Engineer: Which surface of the bacterial response regulator PleD does this nanobody cover?

The target sequence is: METPKILVAGTAEPTIRLVREALEPLDYQIVTARAMSVALFLAQKNLPELIVSPLEMLDGDGFSFLYELKLDEELQDIPFVFCLSSQPETQTELQAMKEGATKVVVNSMAPLEFRSLVNPLILDRLTSKGKRQEHTPE

The starting nanobody is: QVQLQESGGGLVQPGGSLRLSCAASGSIDSIYRMGWYRQVPGKERELVATIADDGFTNFADSARGRFTISRGNAKNTVYLQMNNLKPEDTAVYYCWSFEHIGRIRFTWGQGTQVTVSS

Predicted structure:
């Protein structure tokens, strides 16, 4: 029985703090990765229930990261949230949604507001996994 | 493989402009995104801007509004137009490409120096 994991990519301390404050009280484990290459590896290894990403990374960008996740059949359905240091331009938000991001938010939002936005997505995944695991052909 | 060649760096006064160019050669059909990073000595390399095959652009906050990124008529050349340059923009600017050929590959250019000083 594995603790649900949340992957936070990038180096933005305010984003990491937001995610920890919002989600650690719910007994989710927060896994962090500074570089895109490490974030991809940890996504594959940990199969997180949520991925939170900036637009800027040490060896890539958030759109390249999202693209790679969508190519992987095991990772393509994980909710992906861009969490940014400032409000994006409308075209950036539209492109993110077009490429399959679940939400685009800013890291200055309140932790409980962030929780309210993402926890339903996490629970939907955990419930779906439970239904598949509970289904036993007789 | 992809090879990247930067040009256009130099010395400029505060408030001035520079245009950087990057020419890609080799197996360029595998490139999904190109862009620019910069590095100040003693600091980590940081994103400046990227441009995708479909023309979508992404900018770091420090560059948004002052810099533009564009592609030449052929998909193998990328330009960074830098306006209203400030002393804090002084860095080595590296062209970067993101390639997917069954595995993730990143290619870096050799870098071009941009110096903003009076």
């Amino acid at each position: 029985m594995e603790t649900p994991k949340i992957l936070v990519a990038g180096t933005a301390e305010p984003t990491i703090r937001l995610v920890r404050e919002a989600l650690e009280p719910l007994d989710y484990q927060i896994v962090t990765a500074r570089a895109m290459s490490v974030a991809l590896f940890l996504a594959q290894k940990n199969l997180p229930e949520l991925i939170v990403s900036p637009l800027e990374m040490l060896d890539g960008d958030g759109f390249s990261f999202l693209y790679e996740l969508k190519l992987d059949e095991e990772l393509q359905d994980i909710p992906f949230v861009f969490c940014l240091s400032s409000q994006p331009e409308t075209q950036t938000e539209l492109q993110a949604m077009k490429e399959g991001a679940t939400k685009v938010v800013v890291n200055s939002m309140a932790p409980l507001e962030f929780r309210s936005l993402v926890n339903p997505l996490i629970l939907d995944r955990l419930t779906s996994k439970g239904k598949r695991q509970e289904h036993t052909p007789e | 493989q992809v090879q990247l060649q930067e040009s256009g760096g130099g010395l400029v006064q505060p408030g001035g402009s520079l245009r950087l160019s990057c020419a890609a050669s080799g197996s360029i059909d595998s490139i999904y995104r190109m862009g620019w990073y910069r590095q100040v000595p003693g600091k980590e390399r940081e994103l400046v801007a990227t441009i995708a095959d479909d023309g979508f652009t992404n900018f770091a906050d420090s560059a948004r509004g002052r810099f533009t990124i564009s592609r030449g008529n052929a998909k193998n050349t990328v330009y960074l137009q830098m306006n209203n340059l400030k002393p804090e923009d002084t860095a080595v600017y590296y062209c970067w490409s993101f390639e997917h050929i069954g595995r993730i590959r990143f290619t870096w250019g050799q870098g071009t120096q941009v110096t903003v000083s009076s």

Analyst: It covers an acidic target loop, L55 to D61, and nearby helices carrying M36 and L40, F63 to L71, and Q91 to E99. Numbering runs sequentially along each chain, not by an antibody scheme. The structures are models, so every effect on binding is a prediction too.

Engineer: What does R33W/F98N do?

Analyst: Predicted binding is reduced. In the baseline, CDR1's R33 lies against target F63, hydrogen-bonds to S64 and forms a salt bridge with target E99. CDR3's F98 covers target M36, S64 and E68. The swaps remove a charge and a broad ring, and the variant has no reliable placement.

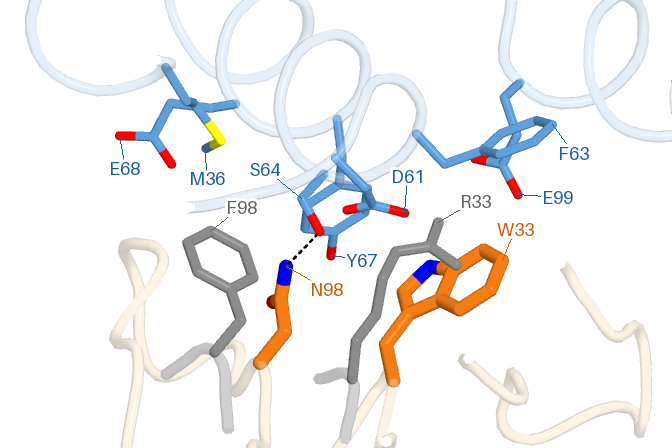
R33W/F98N near target M36, F63, S64, E68 and E99, with old side chains gray, new ones orange and target residues blue. Throughout, dashed lines are the polar contacts of just the one model drawn; the description keeps to bonds found in a majority of the models.

Engineer: And T50I/F98L?

Analyst: It ranks lower, with an uncertain pose. T50 in CDR2 hydrogen-bonds to target D61, which isoleucine's side chain cannot do, and leucine offers less surface than F98. Either could be responsible.

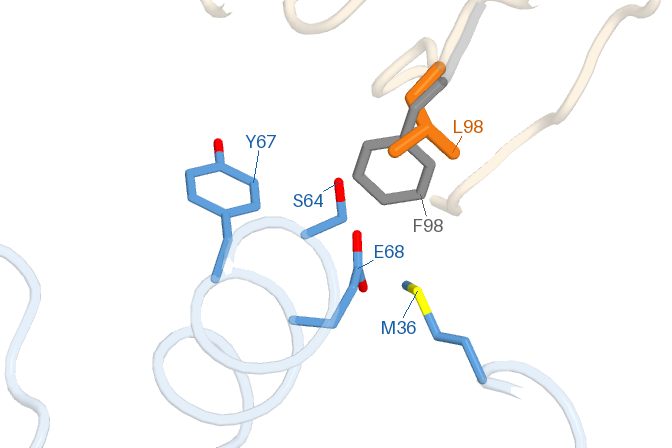
F98L overlaid on the baseline pose, near target M36, S64, Y67 and E68.

Engineer: How about Y32R/F56Y?

Analyst: This pair reduces predicted binding. CDR1's Y32 rests on target Y67, while CDR2's F56 sits against target F63, T92 and Q95. Adding a charge and a hydroxyl may disturb that packing, but the model settles on no pose.

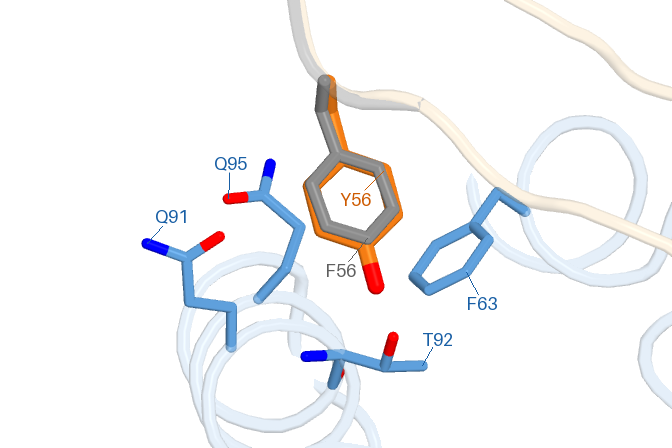
F56Y overlaid on the baseline pose, near target F63, Q91, T92 and Q95.

Engineer: What happens with R33L/F106I?

Analyst: The variant ranks lower and cannot be placed reliably. Leucine cannot supply R33's salt bridge, and isoleucine replaces a CDR3 ring that touches target M36 and D59.

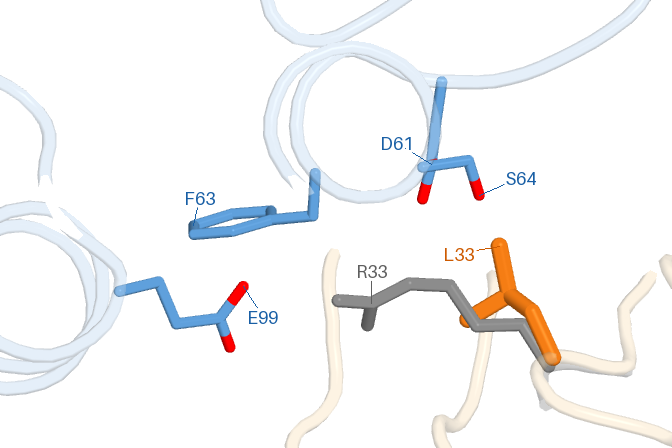
R33L overlaid on the baseline pose, near target D61, F63, S64 and E99.

Engineer: And Y32V/I104F?

Analyst: Predicted binding is greatly improved, making this the baseline. The smaller V32 still touches target Y67. In CDR3, F104 keeps isoleucine's contacts with target L40 and E68 and adds S37, while binder F106 gains target G60. The broader ring plausibly covers the helical surface better, though the swaps share the credit.

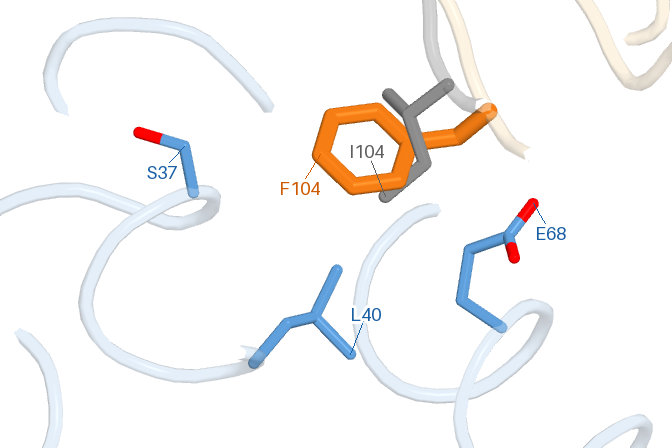
I104F beside target S37, L40 and E68.

Engineer: What about E99S/F106N, both in the binder's CDR3?

Analyst: Predicted binding is reduced. Binder E99 has no lasting contact, and serine only grazes target E68. N106 trades the ring's packing against target M36, D59 and G60 for a hydrogen bond to D59's backbone. Binder N58, W96 and F98 also lose contacts, so the effect may spread beyond the swapped sites.

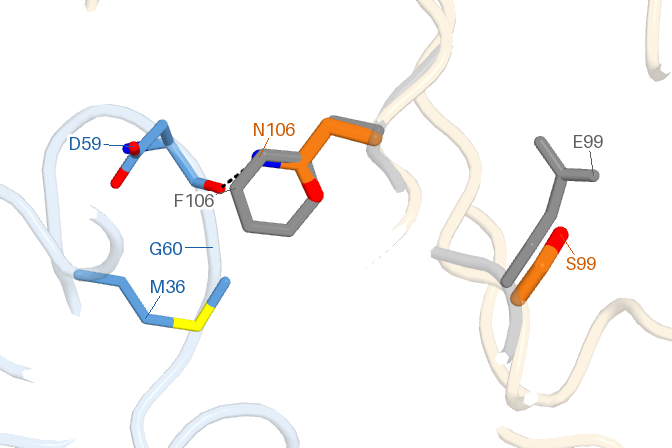
E99S/F106N with target M36, D59 and G60.

Engineer: How does T50S/F56Y fare?

Analyst: It ranks far lower, without a dependable pose. Serine keeps a hydroxyl but drops the methyl that may help T50 fit against target D61. Tyrosine again adds polarity where F56 meets the target helices.

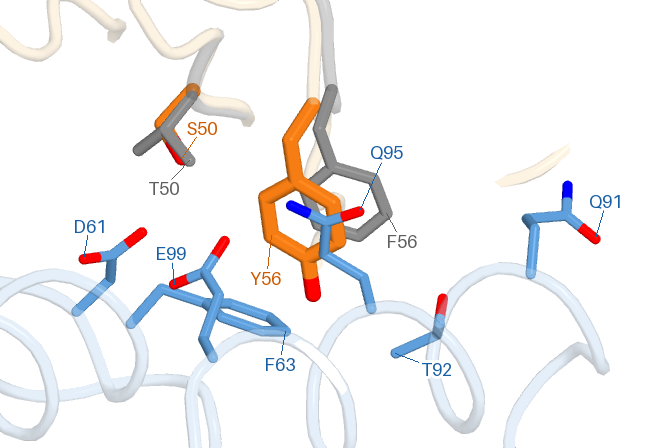
T50S/F56Y overlaid on the baseline pose, near target D61, F63, T92 and Q95.

Engineer: And I101N/F106N?

Analyst: It ranks higher and becomes the baseline. Neither residue at CDR3 position 101 holds a target contact. N106 again bonds to target D59's backbone, while binder H100 gains target E68 and F104 gains M36. Binder Y37 and W96 lose some contact with the acidic loop. Since F106N also appears in a lower-ranked variant, its partner swap seems to matter, though no direct contact explains how.

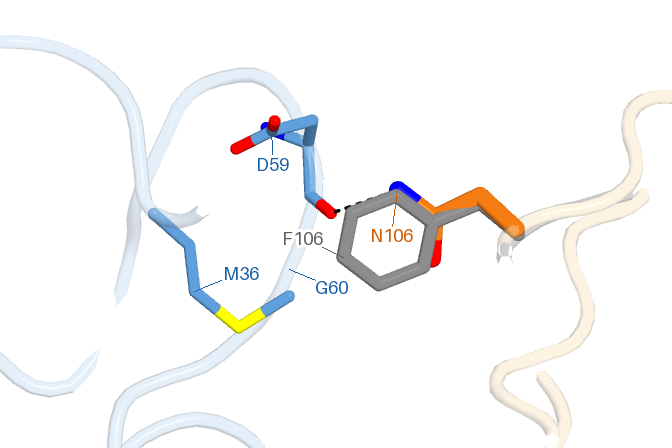
F106N beside target M36, D59 and G60.

Engineer: What does D54A/F56R give?

Analyst: A large reduction in predicted binding, and no trustworthy pose. Alanine removes CDR2's negative charge near target E99, but also D54's hydrogen bond to Q95. Arginine puts a charge where F56's ring meets target F63, which may be costly.

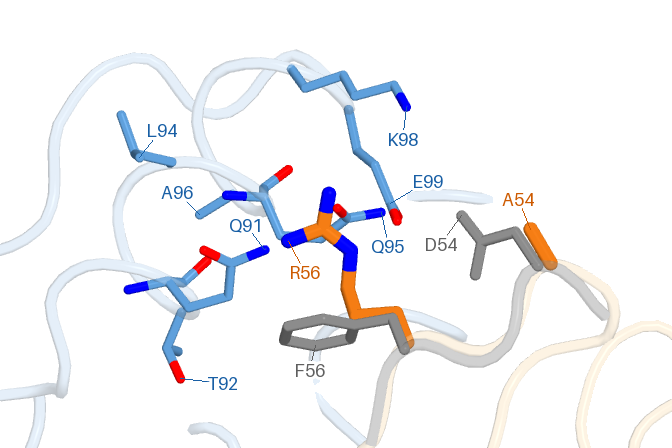
D54A/F56R overlaid on the baseline pose, near target T92, Q95, K98 and E99.

Engineer: And R33L/F56Y?

Analyst: This ranks far lower, with its placement unresolved. It removes the charge that pairs with target E99 and alters the ring beside target F63. Every F56Y variant so far ranks lower, but always with another swap present.

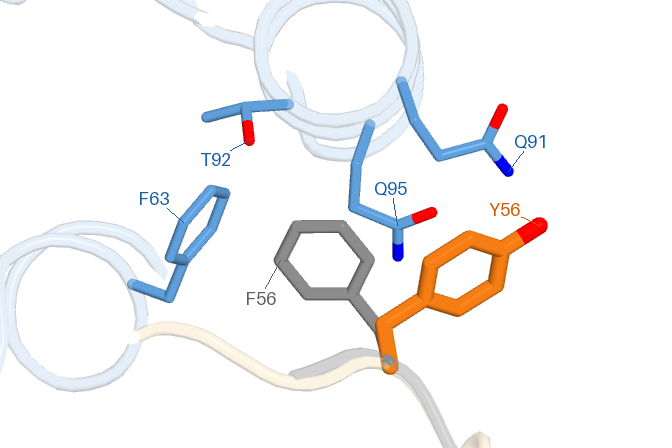
F56Y overlaid on the baseline pose, near target F63, Q91, T92 and Q95.

Engineer: What about R33Y/T50L?

Analyst: Predicted binding is sharply reduced. The baseline's R33 and T50 engage the carboxylates of target E99 and D61. Tyrosine lacks the charge and leucine the hydroxyl, which may be why no clear pose emerges.

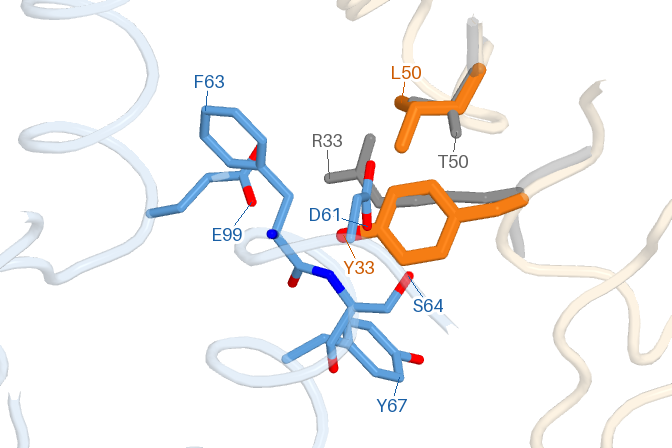
R33Y/T50L overlaid on the baseline pose, near target D61, F63 and E99.

Engineer: And R33Y/W96L?

Analyst: It too ranks far lower, with the pose in doubt. Besides giving up the salt bridge, it shrinks CDR3's W96, which lies over target G60. Glycine leaves the backbone accessible, and a flat ring may cover it better than leucine.

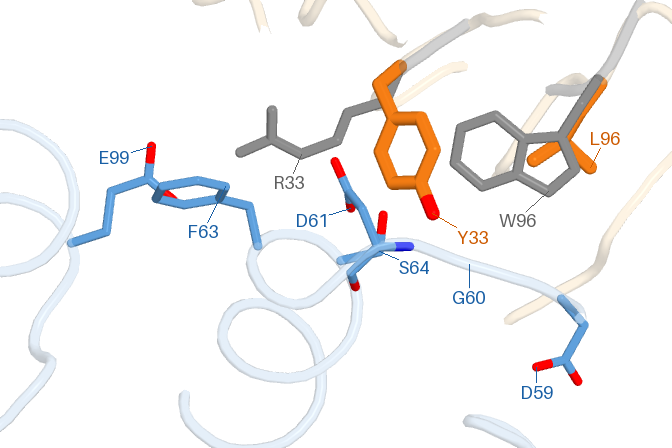
R33Y/W96L overlaid on the baseline pose, near target G60, F63 and E99.

Engineer: How does R33G/F56V do?

Analyst: Predicted binding is greatly reduced. Both original side chains lean on target F63, and glycine and valine probably leave that area underfilled. The models offer no firm pose to check.

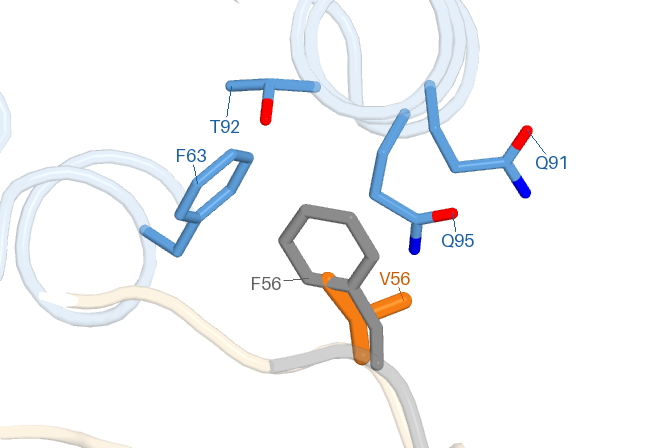
F56V overlaid on the baseline pose, near target F63, Q91, T92 and Q95.

Engineer: And N58I/F98N?

Analyst: Predicted binding is essentially unchanged, so the baseline stays. CDR2's N58 hydrogen-bonds to target D61 and the L55 backbone and touches F63. Isoleucine loses those bonds but nestles against D61 and F63. N98 only brushes target S64 and E68, giving up F98's contacts with M36 and Y67, while binder W96 gains target D59. New packing may offset the losses, so neither original residue appears indispensable.

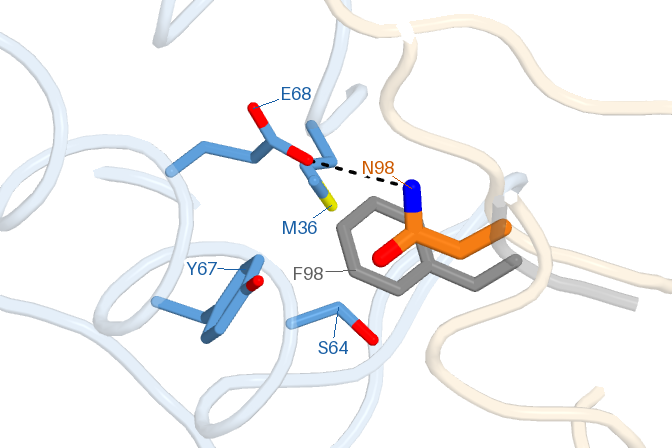
F98N beside target M36, S64, Y67 and E68.

Engineer: What about N58G/F98M?

Analyst: It ranks far lower and has no convincing placement. Glycine offers neither asparagine's side-chain bonds nor isoleucine's packing. Since position 98 can accept asparagine, I suspect the emptied position 58, though methionine is not cleared.

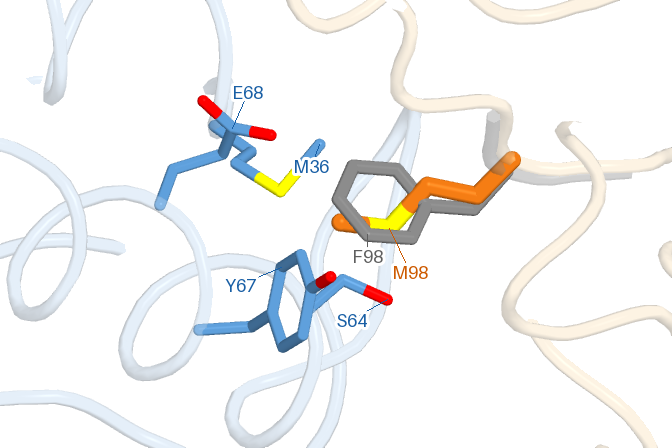
F98M overlaid on the baseline pose, near target M36, S64, Y67 and E68.

Engineer: And F56I/H100M?

Analyst: Predicted binding is heavily reduced, and the pose is uncertain. CDR3's H100 lies along target Y67, E68 and L71 and hydrogen-bonds to E68. Methionine cannot replace that bond, and isoleucine lacks F56's flat face, so hydrophobicity alone seems insufficient.

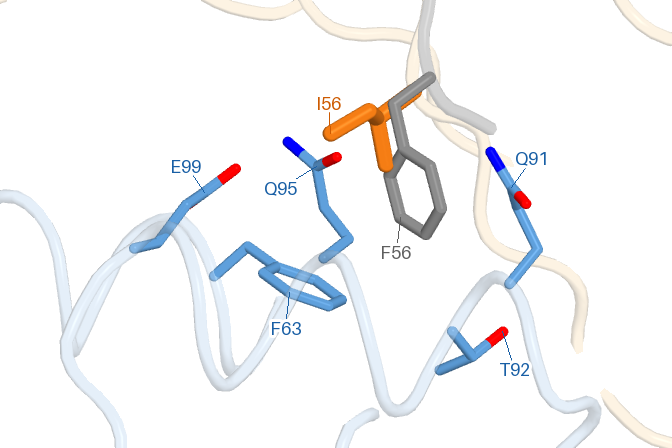
F56I overlaid on the baseline pose, near target F63, T92 and Q95.

Engineer: What comes of V32W/R33S?

Analyst: The variant ranks far lower, with no settled pose. Tryptophan might crowd target Y67, where both valine and tyrosine fit. Serine is too short and uncharged to reproduce R33's reach to target E99.

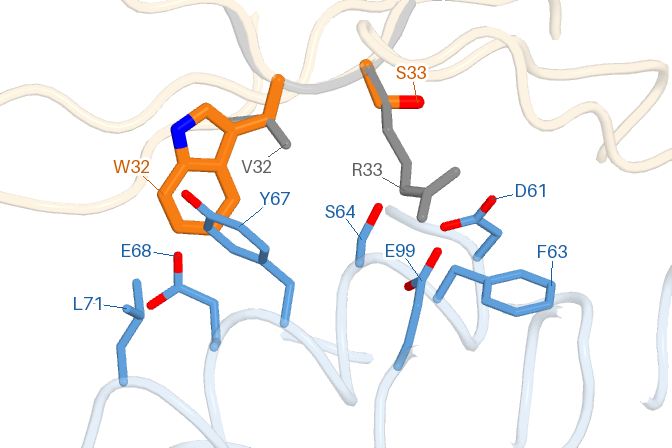
V32W/R33S overlaid on the baseline pose, near target F63, Y67 and E99.

Engineer: And F56W/F104D?

Analyst: Predicted binding is strongly reduced, although a pose remains. W56 keeps target F63, T92 and Q95 and adds Q91. D104 loses the ring's contacts with target M36, S37, L40 and E68, and binder E44 and H100 also lose some packing. An acid near hydrophobic residues and a glutamate is the likelier cause, but the swaps are not separated.

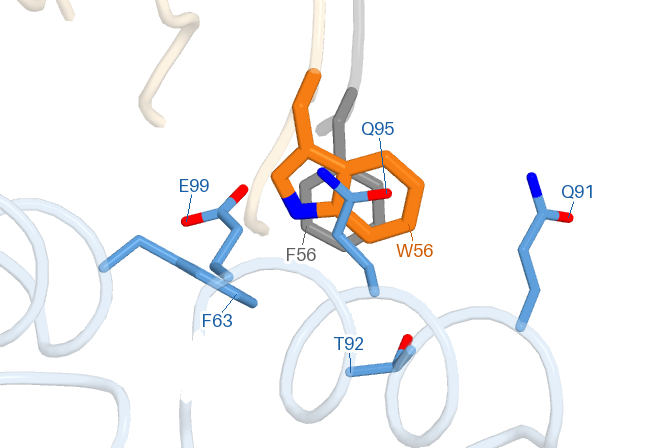
F56W beside target F63, Q91, T92 and Q95.

Engineer: Which design is best overall?

Analyst: Y32V/I101N/I104F/F106N, which ranks far higher than the start and has a confidently predicted interface.

Its sequence is: QVQLQESGGGLVQPGGSLRLSCAASGSIDSIVRMGWYRQVPGKERELVATIADDGFTNFADSARGRFTISRGNAKNTVYLQMNNLKPEDTAVYYCWSFEHNGRFRNTWGQGTQVTVSS

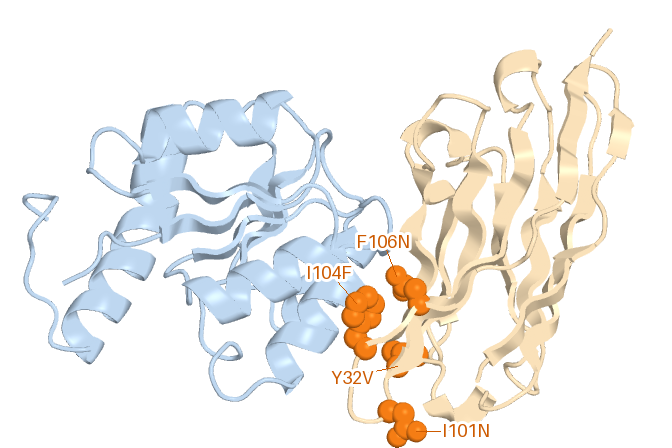
The final complex, with the target pale blue, the binder pale orange and side chains changed from the start as orange spheres.

Engineer: So what does this target want from a binder?

Analyst: With the caution that all swaps come in pairs, the predictions favor R33 paired with target E99, and F56 against target F63, T92 and Q95. Along the neighboring helices, they favor a compact V32 at target Y67, H100 bonding to E68, and an aromatic F104 over M36 and L40.

At the acidic loop, they favor hydrogen bonds from binder T50, N106 and framework Y37, with W96 covering target G60. Framework E44 holds a salt bridge to target R34 beside it. Binder position 58 appears to need a side chain that bonds or packs, while 98 has some latitude.

The predictions argue against removing R33's charge, replacing T50, putting a small or charged residue at 56, emptying 58, or placing an acid at 104.